Scientist: Which surface of this Sphingomonas phage tail assembly protein does the antibody Fv cover?

The target is: MKTTTFTLQSAISAASTIVHEAGTVIIIRQPKAGELRGLSTNPLIQGDYTALETLAPRITQPRLEKQHIAEMDPADLTQLHLEVLDFLLPSAAKQALSPTE

The starting Fv is: VH: QVQLQESGPGLVKPSETLSLTCTVSGYSINNAATWNWIRQPFGKGLEWMGYINHEGDTEFNPSLKNRVTISRDTSKNQFSLKLSSVTAADTAVYYCARDMNENVFAYWGQGTTVTVSS VL: DIQMTQSPSSLSASVGDRVTITCRASQDLELNLNWYQQKPGKAPKLLIYYSFVLQSGVPSRFSGSGSGTDYTFTISSLQPEDIATYFCQQSLESPFTFGGGTKLEIK

In silico complex, binder last:
Amino acid sequence: MKTTTFTLQSAISAASTIVHEAGTVIIIRQPKAGELRGLSTNPLIQGDYTALETLAPRITQPRLEKQHIAEMDPADLTQLHLEVLDFLLPSAAKQALSPTE
Amino acid sequence: QVQLQESGPGLVKPSETLSLTCTVSGYSINNAATWNWIRQPFGKGLEWMGYINHEGDTEFNPSLKNRVTISRDTSKNQFSLKLSSVTAADTAVYYCARDMNENVFAYWGQGTTVTVSS
Amino acid sequence: DIQMTQSPSSLSASVGDRVTITCRASQDLELNLNWYQQKPGKAPKLLIYYSFVLQSGVPSRFSGSGSGTDYTFTISSLQPEDIATYFCQQSLESPFTFGGGTKLEIK
């Protein structure tokens, strides 16, 4: 099973309840075909919020539910998108989109 | 930092109810987590008994045959275990534990020994 | 209930040795496998979760790998303070079950 991770920079809170603390490691599995049900590749590549919100609960550990996505710091949401993008693109396309340091 | 501490009687008579309390400091039990009881009988491994979560939902190990009740007192930041109709087989070290995410038990109390004897 | 078979039940090794412990589940765990260290008279301490993620503050000589039904815990270079019993635990579905443990001793 292919996986990647990112670390929350900010806590996710709902109604003043901490759901996930800052420093929590979010594990993301490579989506299987069934986990892409109801989703199109282009919106996911473009970072469409509704597409990410739908996919995230299916492939994250701890599970990022829809209401948790709505409370994420934008920088953390961007990291989620980048990790999903990494799964969707061929290696050559990844090089063209992510400049080498 | 999160700390958990078990308290309650160390000796319980057969057929009576074992009752333990876990006092939590450094984290509100109203924050998202499962609040677990896990025991370790002497000469045996660890056995998950059940949890109560931040919403008051409970889940119990079926092997305990409905003898388990787990409750919480949010005003005291505590959660509790009751195990009914105890026998010598219930003699164990009892731990309370908080999960980190989805039942990964990252925070444990020190454990308390409960002996079931006449 | 998911059965967890841990081997070996005991292990003796020298300081500096590579130590490997295995855990086999009765069904696919989907990486929901965690490793704990328990020293005598103490509560278990989480070392590794989700098969491979190292808990904060745990030394890098500890690692985990595996998927499906077969999981491996490794100490790359055994230290004297690593004397303990090690447990695996599945977190996929209730009741959450533990392996029988591996008692690790230093020669």

Colleague: It covers a patch of strands and loops: M1, T3, T5, the stretch from T17 to E21, and T24, V25, I27, Q61 and P62. Binder residues are marked heavy or light and numbered sequentially along each chain; unmarked residues are the target's. All structures and binding effects here are computed, not measured.

Scientist: What does the first trial, heavy Y27→R with heavy N31→L, do?

Colleague: Heavy Y27 grazes I18 and E21, while heavy N31 rests on I18 and hydrogen-bonds to its backbone. Against the starting design, our initial reference, predicted affinity falls sharply. No reliable pose emerges. Leucine's side chain cannot make that hydrogen bond, though either change could be responsible.

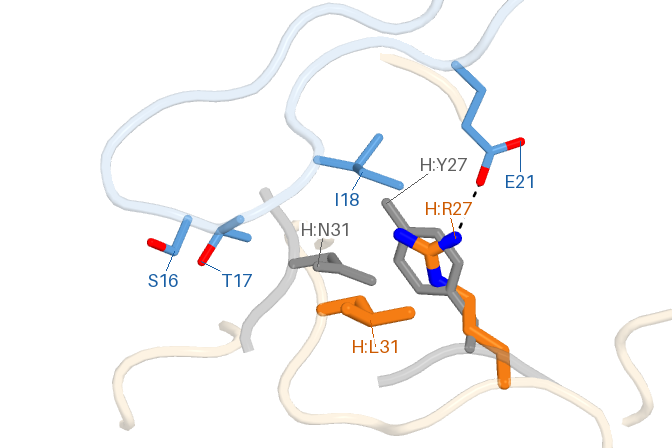
Heavy N31→L and Y27→R near S16, T17, I18 and E21, with old side chains gray, new ones orange and target residues blue. The close-ups each come from a single predicted structure, whose polar contacts are dashed; some don't hold up in repeat predictions, and the text doesn't count them.

Scientist: And heavy Y107→I with light N32→E?

Colleague: Heavy Y107 brushes E21, and light N32 brushes Q61. The pair is predicted to bind far worse, with no dependable placement. Such faint contacts do not explain the loss.

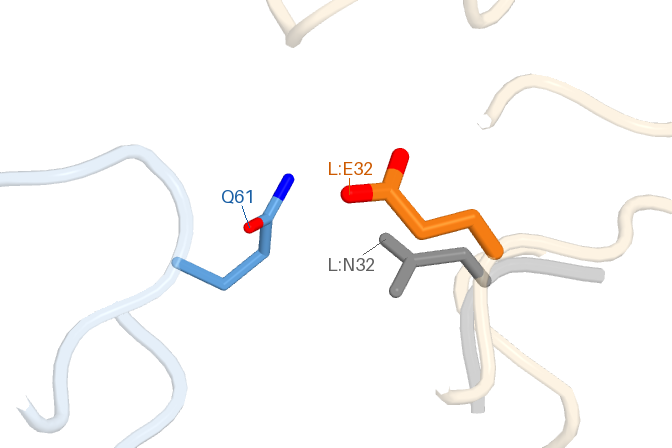
Light N32→E beside Q61.

Scientist: What about heavy Y27→V with light F52→W?

Colleague: Heavy Y27 skims I18 and E21; light F52 lies against T5. The predicted loss is large and the pose uncertain. Tryptophan may be too bulky, or valine may support the heavy loop poorly.

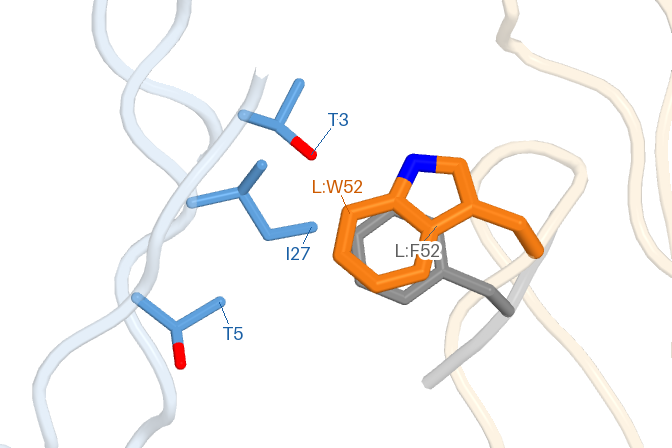
Light F52→W near T3, T5 and I27.

Scientist: Does heavy E102→D matter?

Colleague: The glutamate touches P62 and hydrogen-bonds to Q61 and the R63 backbone. Predicted affinity is essentially unchanged, so the reference stays. The shorter aspartate loses only the R63 bond, which suggests that bond contributes little.

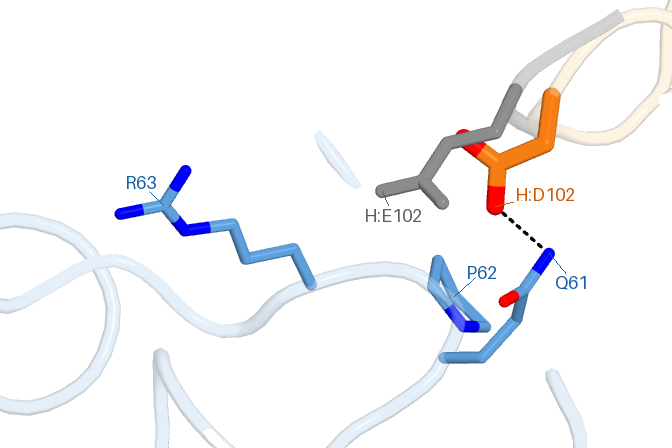
Heavy E102→D near Q61, P62 and R63.

Scientist: How do heavy N101→E and light F52→Y fare?

Colleague: Heavy N101 sits against P62, and light F52 against T5. Together the changes are predicted to boost binding, and both enter the reference. Heavy E101 hydrogen-bonds to H20 and touches T24 and P62; light Y52 hydrogen-bonds to T3. Meanwhile, heavy E102 loses its hydrogen bonds and light V53 leaves V25. Glutamate's reach and tyrosine's hydroxyl plausibly outweigh those losses, but their shares cannot be separated.

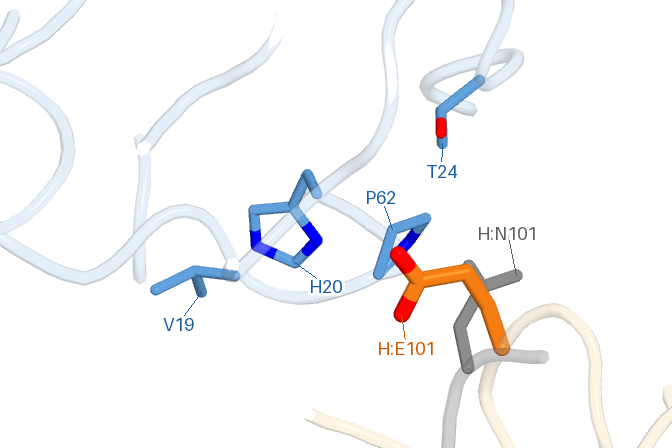
Heavy N101→E near V19, H20, T24 and P62.

Scientist: What follows from heavy N30→H with light E30→F?

Colleague: Heavy N30 just reaches T17, as light E30 does M1. Predicted affinity decreases steeply, and no convincing complex forms. These marginal contacts offer no clear reason.

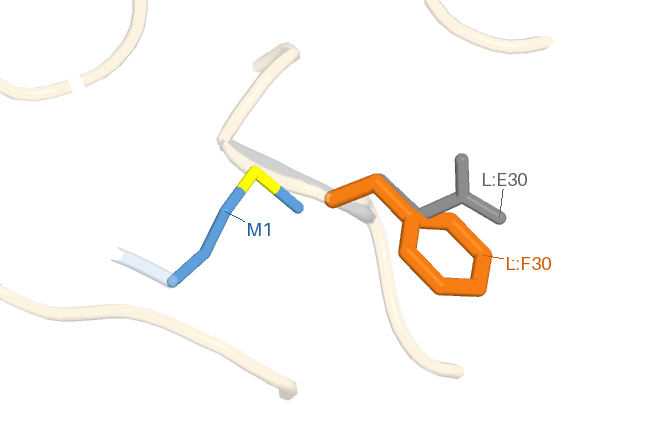
Light E30→F near M1, overlaid on the reference pose.

Scientist: And light N32→D alone?

Colleague: In the current reference, this asparagine hydrogen-bonds to Q61. The change is predicted to diminish binding greatly, leaving the pose unresolved. Aspartate is similar in size, so the likely problem is its charge or the loss of the amide's hydrogen-bond donor.

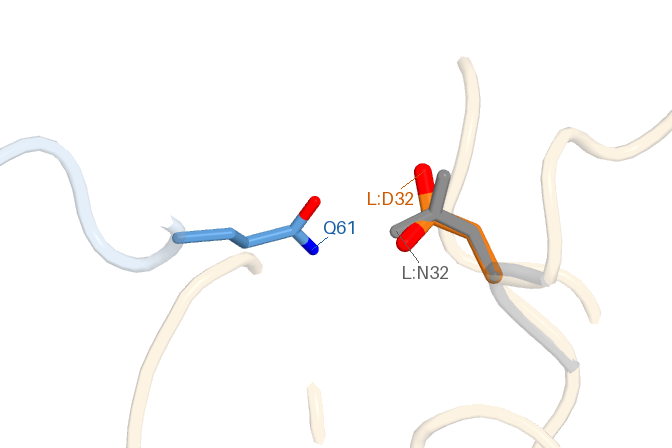
Light N32→D beside Q61, overlaid on the reference pose.

Scientist: What happens with heavy N31→H and light Y52→Q?

Colleague: Heavy N31 bonds to the I18 backbone, and light Y52 to T3. This trial gives a large predicted loss and no trustworthy pose. Both replacements can hydrogen-bond, so shape and reach probably matter beyond polarity alone.

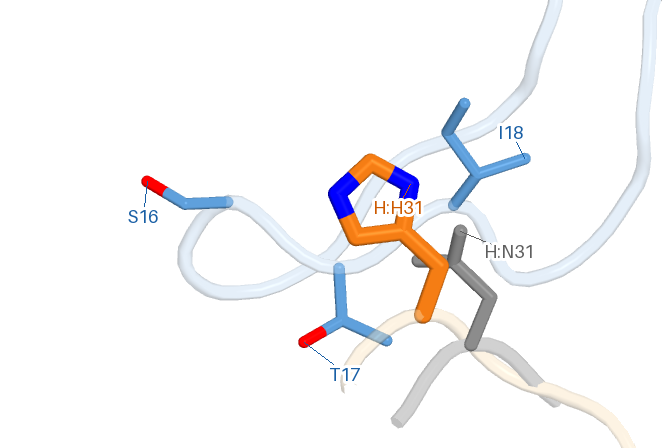
Heavy N31→H near S16, T17 and I18.

Scientist: How about heavy N31→D with heavy E101→L?

Colleague: Heavy N31 holds the I18 backbone; heavy E101 bonds to H20 and touches T24 and P62. The variant is predicted to bind much worse and cannot be placed reliably. Aspartate cannot donate as an amide does, and leucine is nonpolar, so either hydrogen bond may fail.

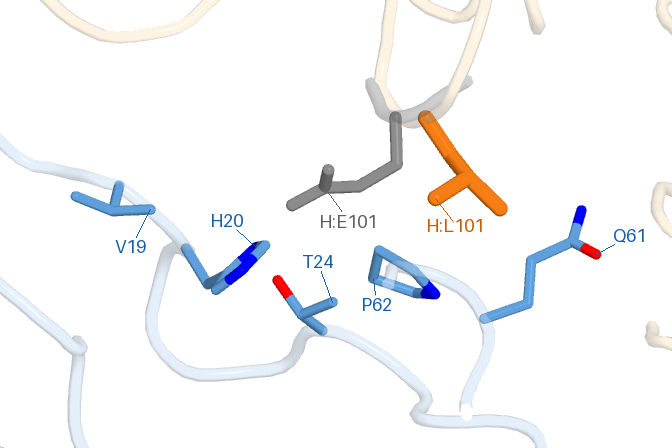
Heavy E101→L near H20, T24 and P62, overlaid on the reference pose.

Scientist: What do light Y50→L and light Y52→L do?

Colleague: Light Y50 lies against I27 and Q61, while light Y52 bonds to T3. Predicted affinity falls a long way, with no settled pose. Leucine offers neither a flat ring nor a hydroxyl, suggesting that hydrophobicity alone is insufficient here.

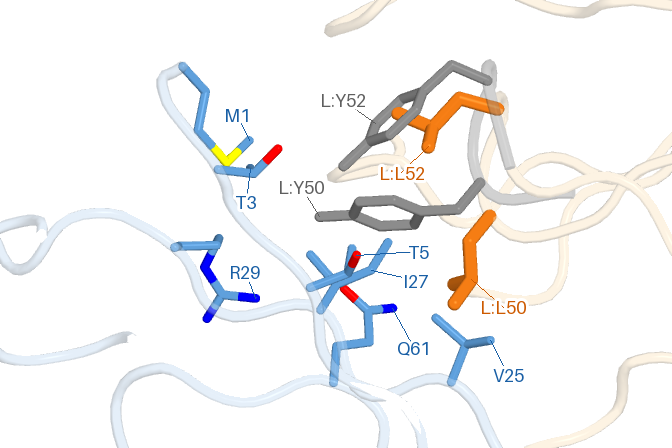
Light Y50→L and Y52→L near T3, T5, I27 and Q61.

Scientist: And heavy E102→D on the present reference?

Colleague: Heavy E102 now only rests on P62. This time there is a predicted gain, and the change carries forward. Aspartate keeps the same contact, so the contacts do not explain it. Perhaps, with the hydrogen bonds already gone, a longer side chain adds only flexibility.

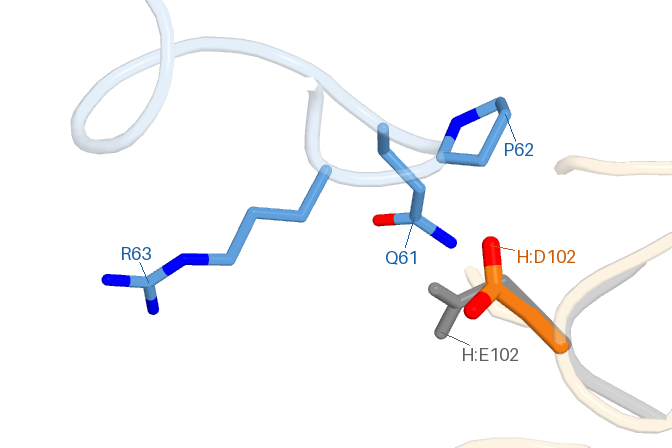
Heavy E102→D beside Q61, P62 and R63.

Scientist: What comes of heavy D102→V with heavy Y107→W?

Colleague: Heavy D102 meets P62, and heavy Y107 grazes E21. Predicted affinity decreases. Both replacements keep those contacts, leaving the cause unclear.

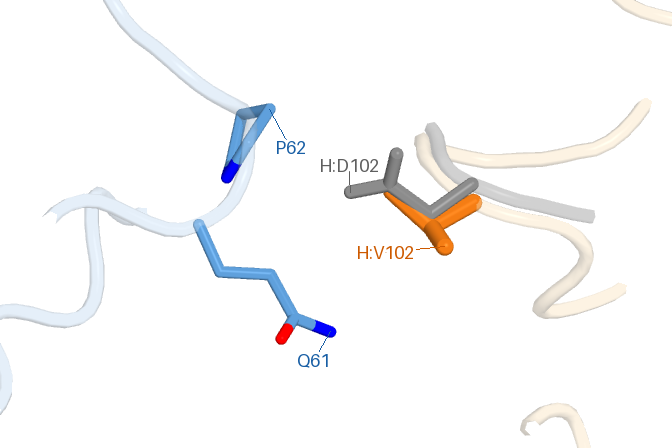
Heavy D102→V near Q61 and P62.

Scientist: What about heavy A32→E, light Y50→I and light Y52→S together?

Colleague: Heavy A32 pairs backbone to backbone with I18 and touches V19. Light Y50 covers I27 and Q61, and light Y52 bonds to T3. The trio is predicted to diminish binding severely, and no credible pose remains. Glutamate may crowd the nonpolar V19, or losing both rings may undo the light chain's fit.

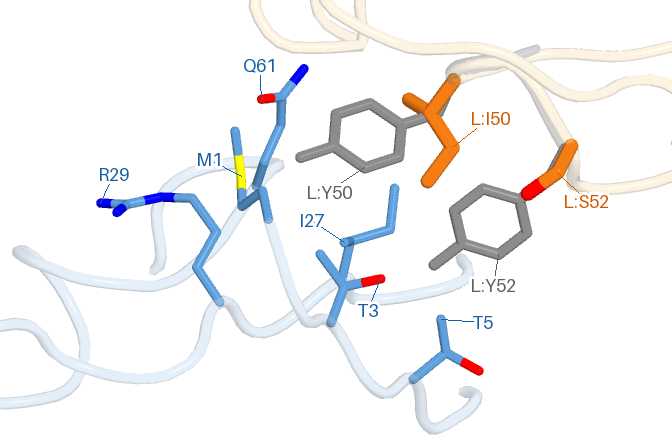
Light Y50→I and Y52→S near T3, I27 and Q61, overlaid on the reference pose.

Scientist: How does light N32→D fare with heavy D102 in place?

Colleague: Light N32 still bonds to Q61. Again the predicted loss is large and the placement uncertain, reinforcing the inference that this site prefers a neutral amide.

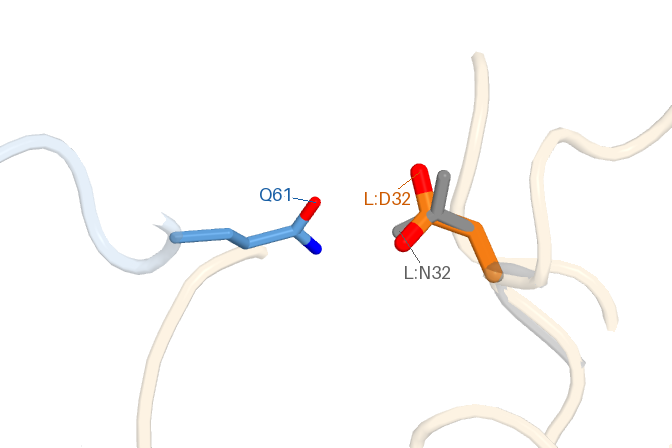
Light N32→D near Q61, overlaid on the reference pose.

Scientist: And heavy E101→T?

Colleague: The glutamate hydrogen-bonds to H20 and nestles against H20, T24 and P62. The variant is predicted to bind worse. Threonine retains only P62, probably because it is too short to reach the others. This single change supports a contribution from heavy E101 itself.

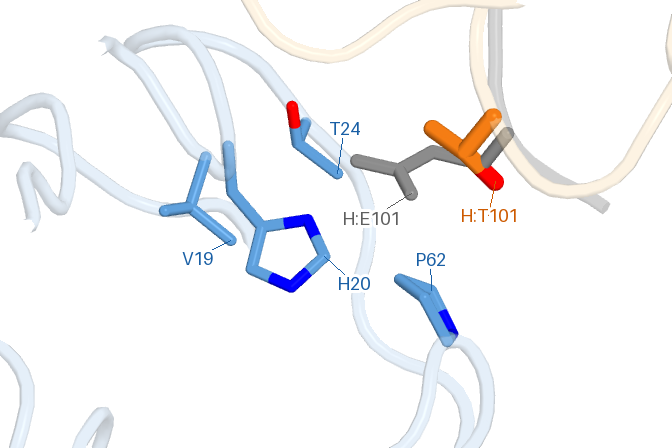
Heavy E101→T near V19, H20, T24 and P62.

Scientist: What do heavy N30→K, light V53→I and light L54→R bring?

Colleague: Heavy N30 brushes T17, light V53 touches V25 and I27 in this reference, and light L54 has no lasting target contact. Predicted affinity rises, and all three join the reference. Heavy K30 still only brushes T17, light I53 touches just I27, and light R54 finds no steady partner. Added positive charge or a snugger fit on I27 might help, but the contacts do not settle it.

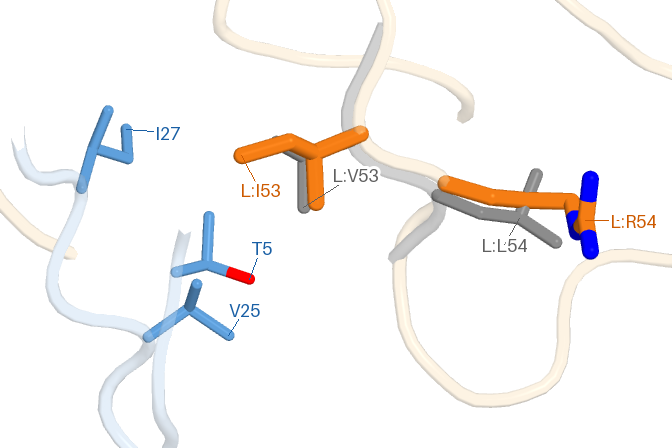
Light V53→I and L54→R near T5, V25 and I27.

Scientist: What does light Y50→E do?

Colleague: The tyrosine leans on I27 and Q61. Predicted affinity falls sharply, with no well-defined complex. A charged, flexible side chain is probably a poor substitute for a ring against the nonpolar I27.

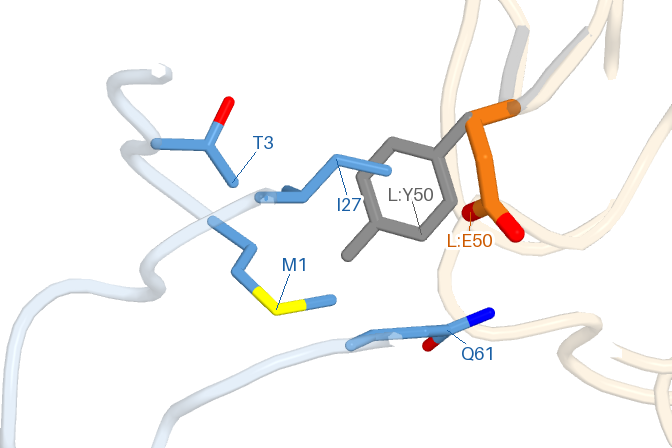
Light Y50→E near M1, T3, I27 and Q61, overlaid on the reference pose.

Scientist: Which design is best overall?

Colleague: The one carrying heavy N30→K, N101→E and E102→D with light F52→Y, V53→I and L54→R. It is predicted to bind far better than the start, with moderate confidence in its modelled interface.

Its sequence is: VH: QVQLQESGPGLVKPSETLSLTCTVSGYSIKNAATWNWIRQPFGKGLEWMGYINHEGDTEFNPSLKNRVTISRDTSKNQFSLKLSSVTAADTAVYYCARDMEDNVFAYWGQGTTVTVSS VL: DIQMTQSPSSLSASVGDRVTITCRASQDLELNLNWYQQKPGKAPKLLIYYSYIRQSGVPSRFSGSGSGTDYTFTISSLQPEDIATYFCQQSLESPFTFGGGTKLEIK

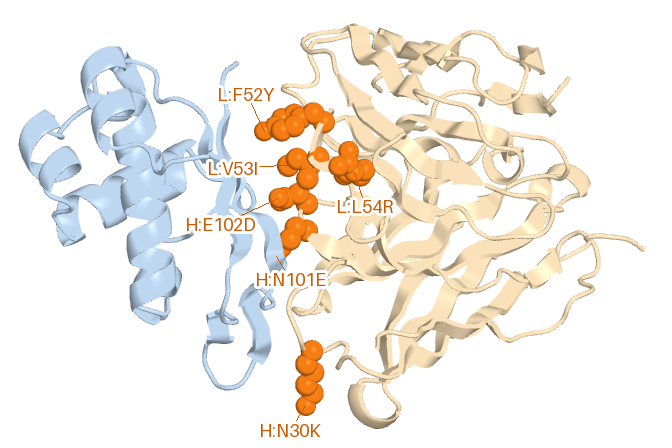
The whole final complex, with the target pale blue, the binder pale orange and side chains that differ from the start as orange spheres.

Scientist: So what does this target want from a binder?

Colleague: On the heavy chain, the predictions favor an amide at N31 and a small A32 along I18 and V19, with heavy R98 forming a salt bridge to E21 and heavy Y27 resting there too, though no trial isolates these. They also favor a long carboxylate at heavy 101 to reach H20 and, in that setting, a short one at heavy 102 beside P62.

On the light chain, they favor a neutral amide at N32 for Q61, an aromatic Y50 and aliphatic I53 over I27, and tyrosine at 52 for T3, while light L31 covers M1. They argue against acids at light 32 or 50 and against shortening heavy E101 to threonine. Replacing heavy Y27, heavy N31 or light Y52 also looks risky, although that evidence comes only from combined changes.